# Editing a minibinder against IS4 transposase

Our target is the IS4 transposase from Acholeplasma laidlawii.

Target sequence: MFMNEDRLKDEFILSTLNDFVPEEHLVRNITKWVDFSFIYDLTKPYYSDKGRPAIDPLVLFKIPIIKSLFGISSIQRTCEEIHVNVAYRWFINLPFSEKIPDHSTYSKNYTQRFYQTDIYHQIFTNVLNQIIKLLCY

Starting binder: SEEFLEKVEKAEEENDNEALFELALDRMEEKLESADDDDEDDEEGERIAQLIYFLFLIYGFFNGKDNPGFSKKFKKLYKAVRKRLKKKKKKK

The predicted pose of the binder on its target:
Amino acid sequence: MFMNEDRLKDEFILSTLNDFVPEEHLVRNITKWVDFSFIYDLTKPYYSDKGRPAIDPLVLFKIPIIKSLFGISSIQRTCEEIHVNVAYRWFINLPFSEKIPDHSTYSKNYTQRFYQTDIYHQIFTNVLNQIIKLLCY
Amino acid sequence: SEEFLEKVEKAEEENDNEALFELALDRMEEKLESADDDDEDDEEGERIAQLIYFLFLIYGFFNGKDNPGFSKKFKKLYKAVRKRLKKKKKKK
Repeated sequence: MFMNEDRLKDEFILSTLNDFVPEEHLVRNITKWVDFSFIYDLTKPYYSDKGRPAIDPLVLFKIPIIKSLFGISSIQRTCEEIHVNVAYRWFINLPFSEKIPDHSTYSKNYTQRFYQTDIYHQIFTNVLNQIIKLLCY
Repeated sequence: SEEFLEKVEKAEEENDNEALFELALDRMEEKLESADDDDEDDEEGERIAQLIYFLFLIYGFFNGKDNPGFSKKFKKLYKAVRKRLKKKKKKK
């Protein structure tokens, strides 16, 4: 008997995140339009040089971008969706071997590290300037 | 285009992000209006529509609802873009 509803759930495949994300996917287009690496320079003053590991700031700030782009109702829901979504993992550069930070860790970073800073406005301004260059040239 | 670049440079010198944003929206609307409705290979029109969508959504998150004037202009442009896309679908 070869009818088993669950047998394909244990299938192994050898592939990369890049292979699973279609070329026309919105996250690929956004990555072509905007270089997010500027976020490392903006956030560097808020991180220590030593001590326990912190969340990658690109991951931290791309979570709300995914939430907005795909109409997800909350940050907690967004983290749950990223956990199982190859395109979202690809967009935030999160390997299959790593877990997305839970909602409480995200909220702590948002409320304690960046709350009274101008960082969010600076991120938007930089993204806008990059898009303006695309529109000029 | 020289007028657009002049306005962008002035807004950058004055650090006027609201002016930069309005210029970007005006330029994107201009490019979208020149797009060929019937051309499947009209990648520029599709790119501009996606850029407007992207800016609309991240503006709300990164600048917050507490800037209602900026948000009102976004909503107006978003409604205009959606109206054009609906009109485009009905023609086809």

Every structure and binding effect here is computed, not measured.

## Glu12 to Tyr and Asn63 to Phe

We begin with binder Glu12, which has no steady target contact, and Asn63, which touches target Phe124. With tyrosine and phenylalanine in their places, the variant ranks far higher and becomes the parent, the design we edit next. Phe63 adds target His121, while Tyr12 finds no steady partner. Aromatic packing at 63 may explain the gain, though neither edit is tested alone.

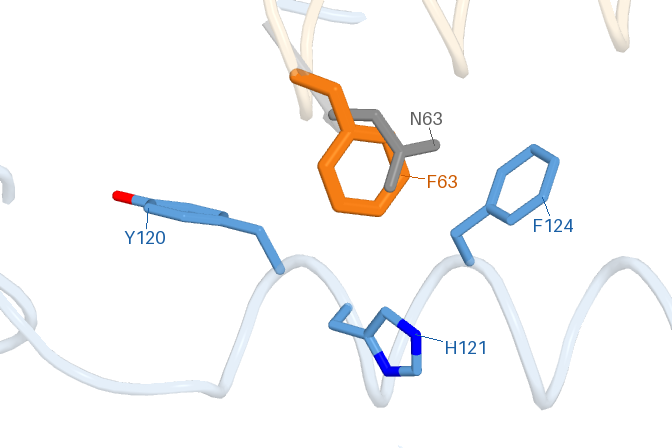
Asn63 to Phe, with the old side chain gray, the new one orange, and target Tyr120, His121 and Phe124 blue. In every panel, a dashed line is a polar contact in that particular model; the text counts only contacts that most of the models share.

## Leu55 to Ala and Phe62 to Trp

Leu55 rests on target Phe124, and Phe62 on target Tyr120 and Ile123. Shrink one and enlarge the other, and predicted affinity is lower. Ala55 meets target Ile131 instead, while Trp62 trades target Ile123 for His121 and Phe124. Either shift could loosen the fit.

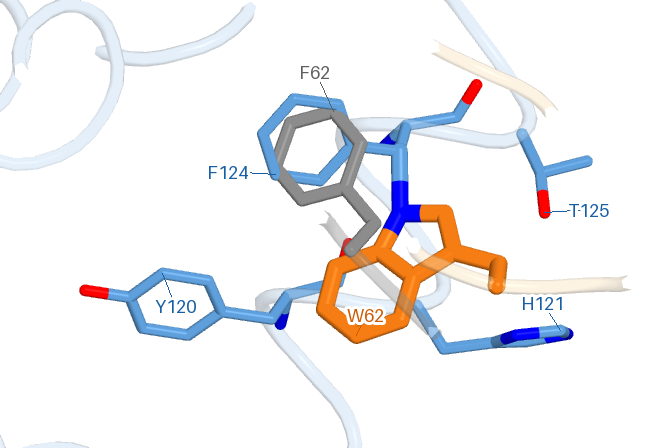
Phe62 to Trp near target Tyr120, His121 and Phe124, with the old binder overlaid on the new pose.

## Tyr59 to Trp and Phe62 to Trp

Now tryptophan replaces both Phe62 and Tyr59, a neighbor of target Phe124. This variant is predicted to bind worse. Trp59 keeps that neighbor, and Trp62 adds target Ile65 and Phe124, so extra contacts need not mean a better fit.

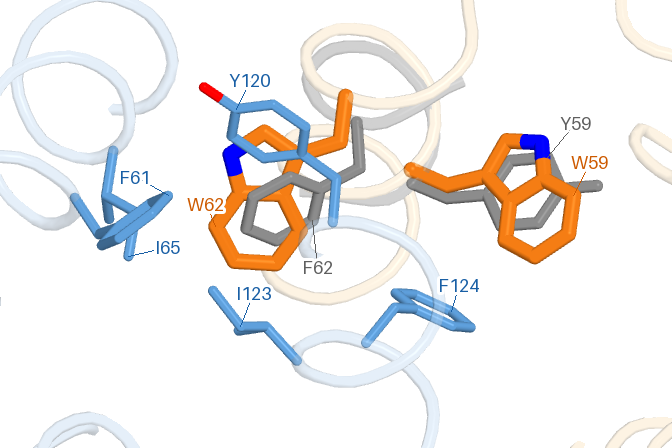
Tyr59 to Trp and Phe62 to Trp among target Ile65, Tyr120, Ile123 and Phe124.

## Glu46 to Asp and Gln50 to Ile

Glu46 has no steady partner, whereas Gln50 touches target Leu26 and Trp33 and hydrogen-bonds to target Asn29. The variant ranks higher, so we carry both edits forward. Ile50 packs against all three residues, and Asp46 stays unengaged. Nonpolar packing here plausibly outweighs the lost hydrogen bond.

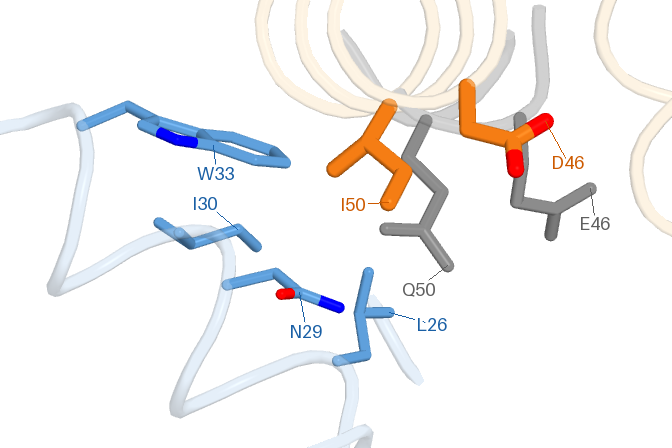
Gln50 to Ile and Glu46 to Asp, with target Leu26, Asn29 and Trp33.

## Phe21 to Tyr and Phe61 to Lys

Binder Phe21 lies against target Phe124 and Leu128, and binder Phe61 against target Pro64. Adding a hydroxyl at 21 and a charge at 61 is predicted to be strongly deleterious. Both replacements keep those partners, so the cost may come from burying polar groups.

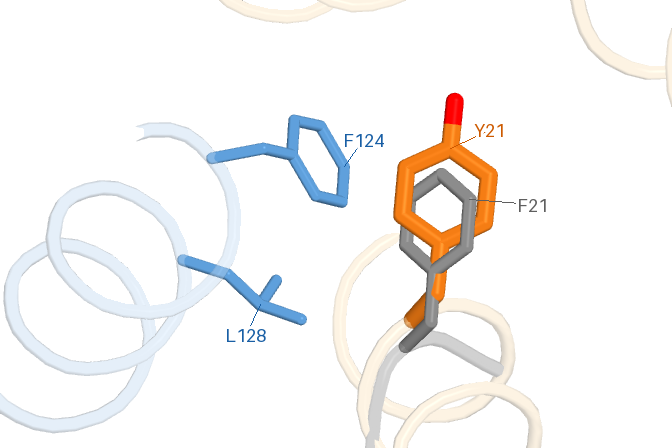
Phe21 to Tyr beside target Phe124 and Leu128.

## Leu20 to Phe and Phe63 to Thr

In the parent, Leu20 meets target Ile132, and Phe63 spans target Tyr120, His121 and Phe124. Editing both gives what is expected to be a much weaker binder. Phe20 adds target Leu128, but Thr63 retains only Phe124. Losing the ring at 63 is a likely cause, though crowding at 20 could contribute.

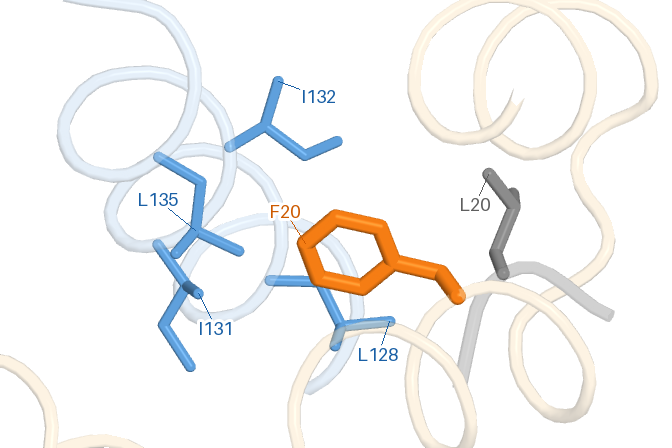
Leu20 to Phe near target Leu128 and Ile132, with the old binder overlaid on the new pose.

## Asn17 to Tyr

Asn17 currently has no steady target contact. What does a tyrosine do here? It ranks far lower. The ring reaches target His121, Phe124 and Thr125, while binder Ile50 loses target Asn29. These contacts don't readily explain so large a drop.

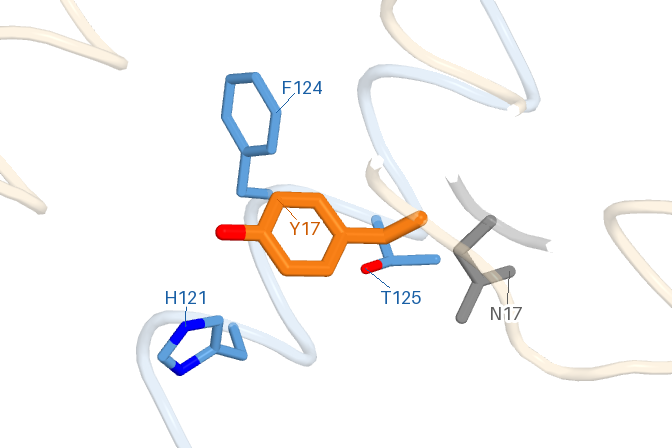
Asn17 to Tyr with target His121, Phe124 and Thr125.

## Phe61 to Asn

Next, asparagine replaces the binder's ring on target Pro64, with no other edit. Predicted affinity is much lower. Asn61 only grazes target Pro64 and Ser68, and binder Tyr53 loses its hydrogen bond to the backbone of target Leu69. The ring's broad nonpolar face seems to matter.

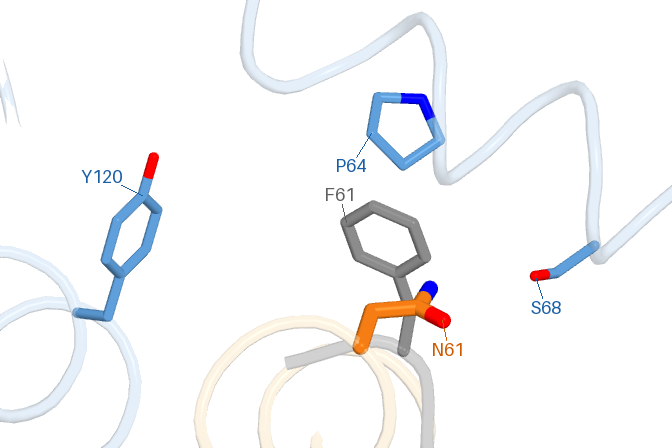
Phe61 to Asn with target Pro64, Ser68 and Tyr120.

## Phe4 to Met

On the binder's first helix, Phe4 covers target Leu135 and Cys136. The methionine variant is predicted to bind much worse. Met4 keeps only Cys136, suggesting that a flexible chain covers this patch less well than a rigid ring.

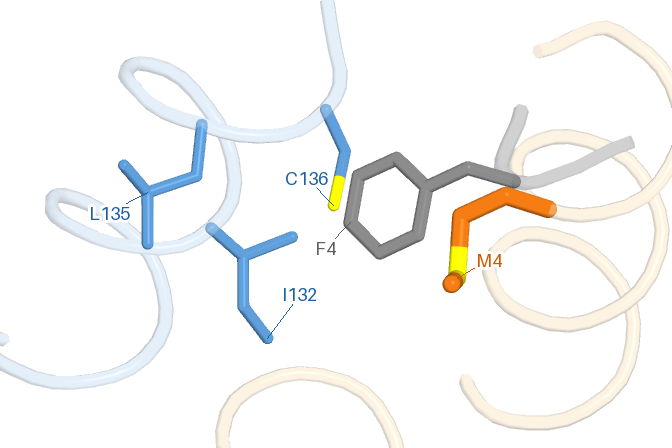
Phe4 to Met near target Ile132, Leu135 and Cys136.

## Leu5 to Arg and Met28 to Phe

Leu5 touches target Cys136, and Met28 target Leu135. Together, their replacements are predicted to be neutral, and we keep the parent. Arg5 moves to target Tyr137, and Phe28 spreads from target Leu128 to Cys136. Binder Phe4 and Arg27 lose Leu135, however, so gains and losses may cancel.

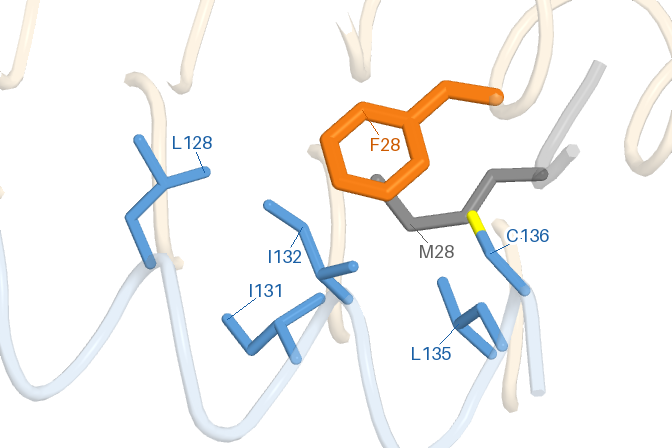
Met28 to Phe with target Leu128, Ile131, Ile132, Leu135 and Cys136.

## Tyr12 to Glu and Phe61 to Val

In this parent, Tyr12 hydrogen-bonds to target Asn129, and Phe61 still sits on target Pro64. With glutamate and valine, the variant ranks far lower. Glu12 loses its partner, while Val61 meets the proline with a smaller side chain. Either could be responsible.

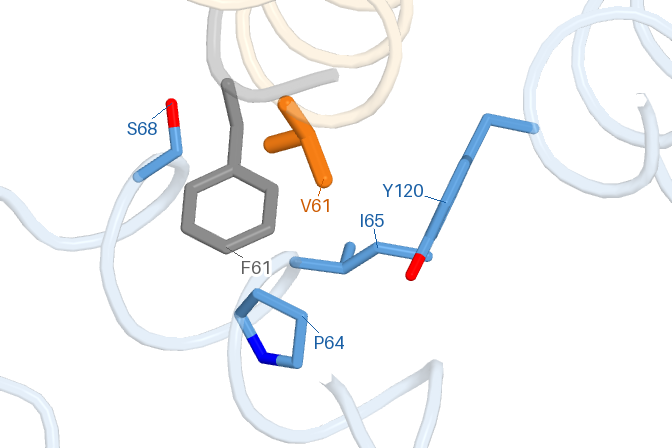
Phe61 to Val near target Pro64, Ile65 and Ser68.

## Arg47 to Gln and Leu57 to Phe

Arg47 leans on target Trp33, and Leu57 on target Ser68 and Leu69. This pair of edits is predicted to be deleterious. Gln47 holds its contact, but Phe57 loses Leu69, perhaps because that ring fits the site poorly.

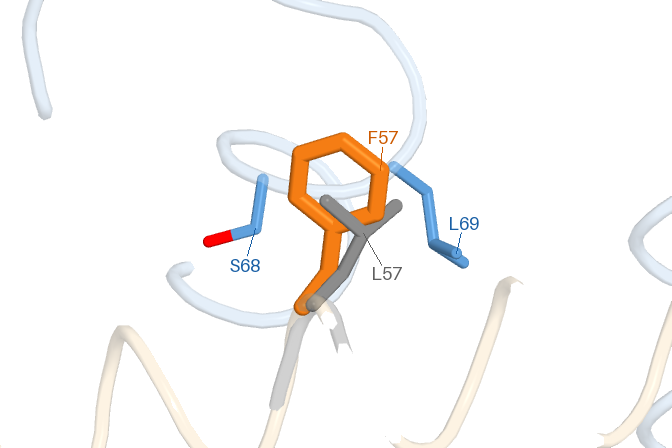
Leu57 to Phe beside target Ser68 and Leu69.

## Arg47 to His and Phe61 to Trp

Here histidine replaces the arginine on target Trp33, and tryptophan the phenylalanine on target Pro64. The variant ranks far lower. Its placement is too uncertain for us to read contacts, so crowding by tryptophan is only a guess.

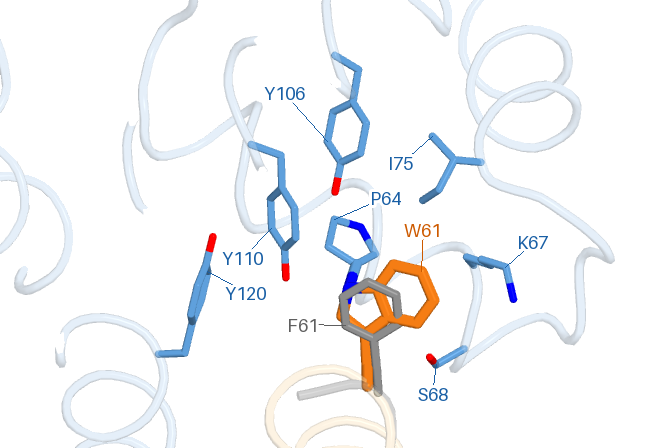
Phe61 to Trp with target residues including Pro64, Lys67 and Ser68.

## Ala24 to Leu and Arg27 to Glu

On the binder's second helix, Ala24 meets target Ile132, and Arg27 target Leu135. With added bulk and a reversed charge, predicted affinity is far lower. Leu24 adds target Leu128 and Ile131, and Glu27 shifts to target Cys136. Binder Phe4 and Val8 lose contacts, hinting that the first helix is displaced.

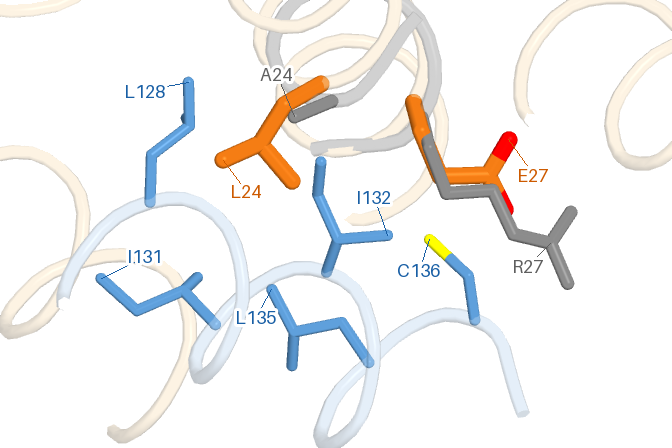
Ala24 to Leu and Arg27 to Glu near target Leu128, Ile132, Leu135 and Cys136.

## Leu20 to Ile and Phe61 to Ala

We return to Leu20, on target Ile132, and Phe61, on target Pro64. Their replacement is expected to give a much weaker binder. Ile20 only brushes target Asn129 and Ile132, and Ala61 offers the proline just a methyl group. Thinner packing at either site could explain it.

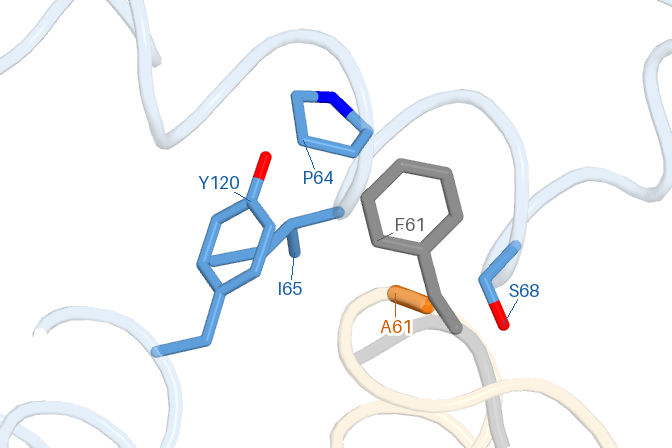
Phe61 to Ala near target Pro64, Ile65 and Ser68.

## Arg47 to Lys and Phe54 to Trp

Arg47 touches target Trp33, while Phe54 nestles among target Ile30, Val34, Phe36 and Val127. With lysine and tryptophan, the variant is predicted to bind far worse. No reliable bound arrangement emerges. Tryptophan may overfill the pocket, but we can't separate the edits.

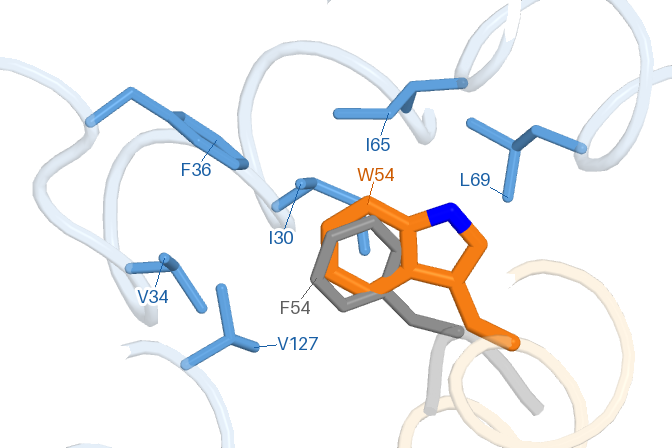
Phe54 to Trp with target Ile30, Val34, Phe36 and Val127.

## Leu57 to His

Now histidine replaces the leucine lying against target Ser68 and Leu69. The edit is predicted to be beneficial, and this variant becomes the parent. His57 keeps both contacts and adds hydrogen bonds to the serine's side chain and backbone. That probably explains the gain, since neither leucine nor phenylalanine has a side chain able to make them.

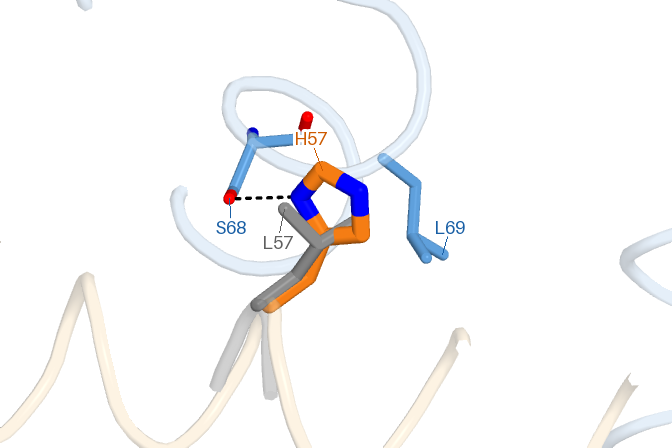
Leu57 to His beside target Ser68 and Leu69.

## Leu55 to Ala

Leu55 bridges target Phe124 and Ile131. Trimmed to alanine, this time alone, it gives a variant that ranks far lower. Ala55 scarcely reaches either residue, probably leaving a gap in the nonpolar core.

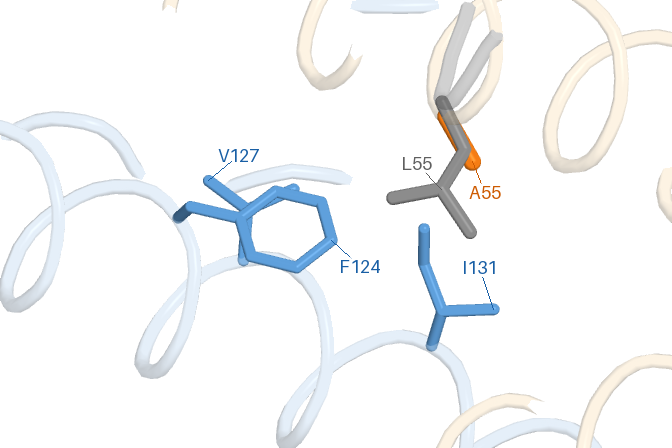
Leu55 to Ala with target Phe124, Val127 and Ile131.

## The resulting design and what the target wants

The best design overall carries Glu12 to Tyr, Glu46 to Asp, Gln50 to Ile, Leu57 to His and Asn63 to Phe. It ranks far higher than the start, with a confidently predicted interface.

Final binder: SEEFLEKVEKAYEENDNEALFELALDRMEEKLESADDDDEDDEEGDRIAILIYFLFHIYGFFFGKDNPGFSKKFKKLYKAVRKRLKKKKKKK

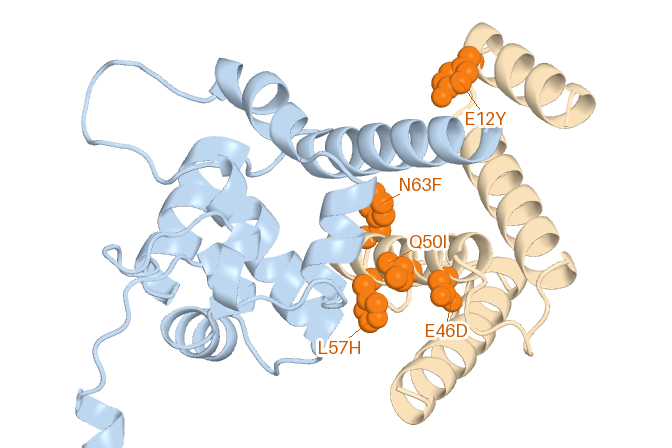
The final complex, with the target pale blue, the binder pale orange and the altered side chains as orange spheres.

The predictions favor a largely nonpolar face centered on the binder's third helix. It needs leucine's bulk at 55 and a phenyl ring at 61 against target Pro64, with another ring at 4 on the first helix. Paired edits suggest, less firmly, isoleucine at 50, leucine at 20, and phenylalanine at 21, 54, 62 and 63. Polarity is favored where it finds a partner, as His57 does in target Ser68.

The predictions argue against shrinking the nonpolar anchors or making them polar, against tyrosine at 17 and, more tentatively, against tryptophan along the third helix. They favor side chains that fit their sites over those that simply touch more of the target.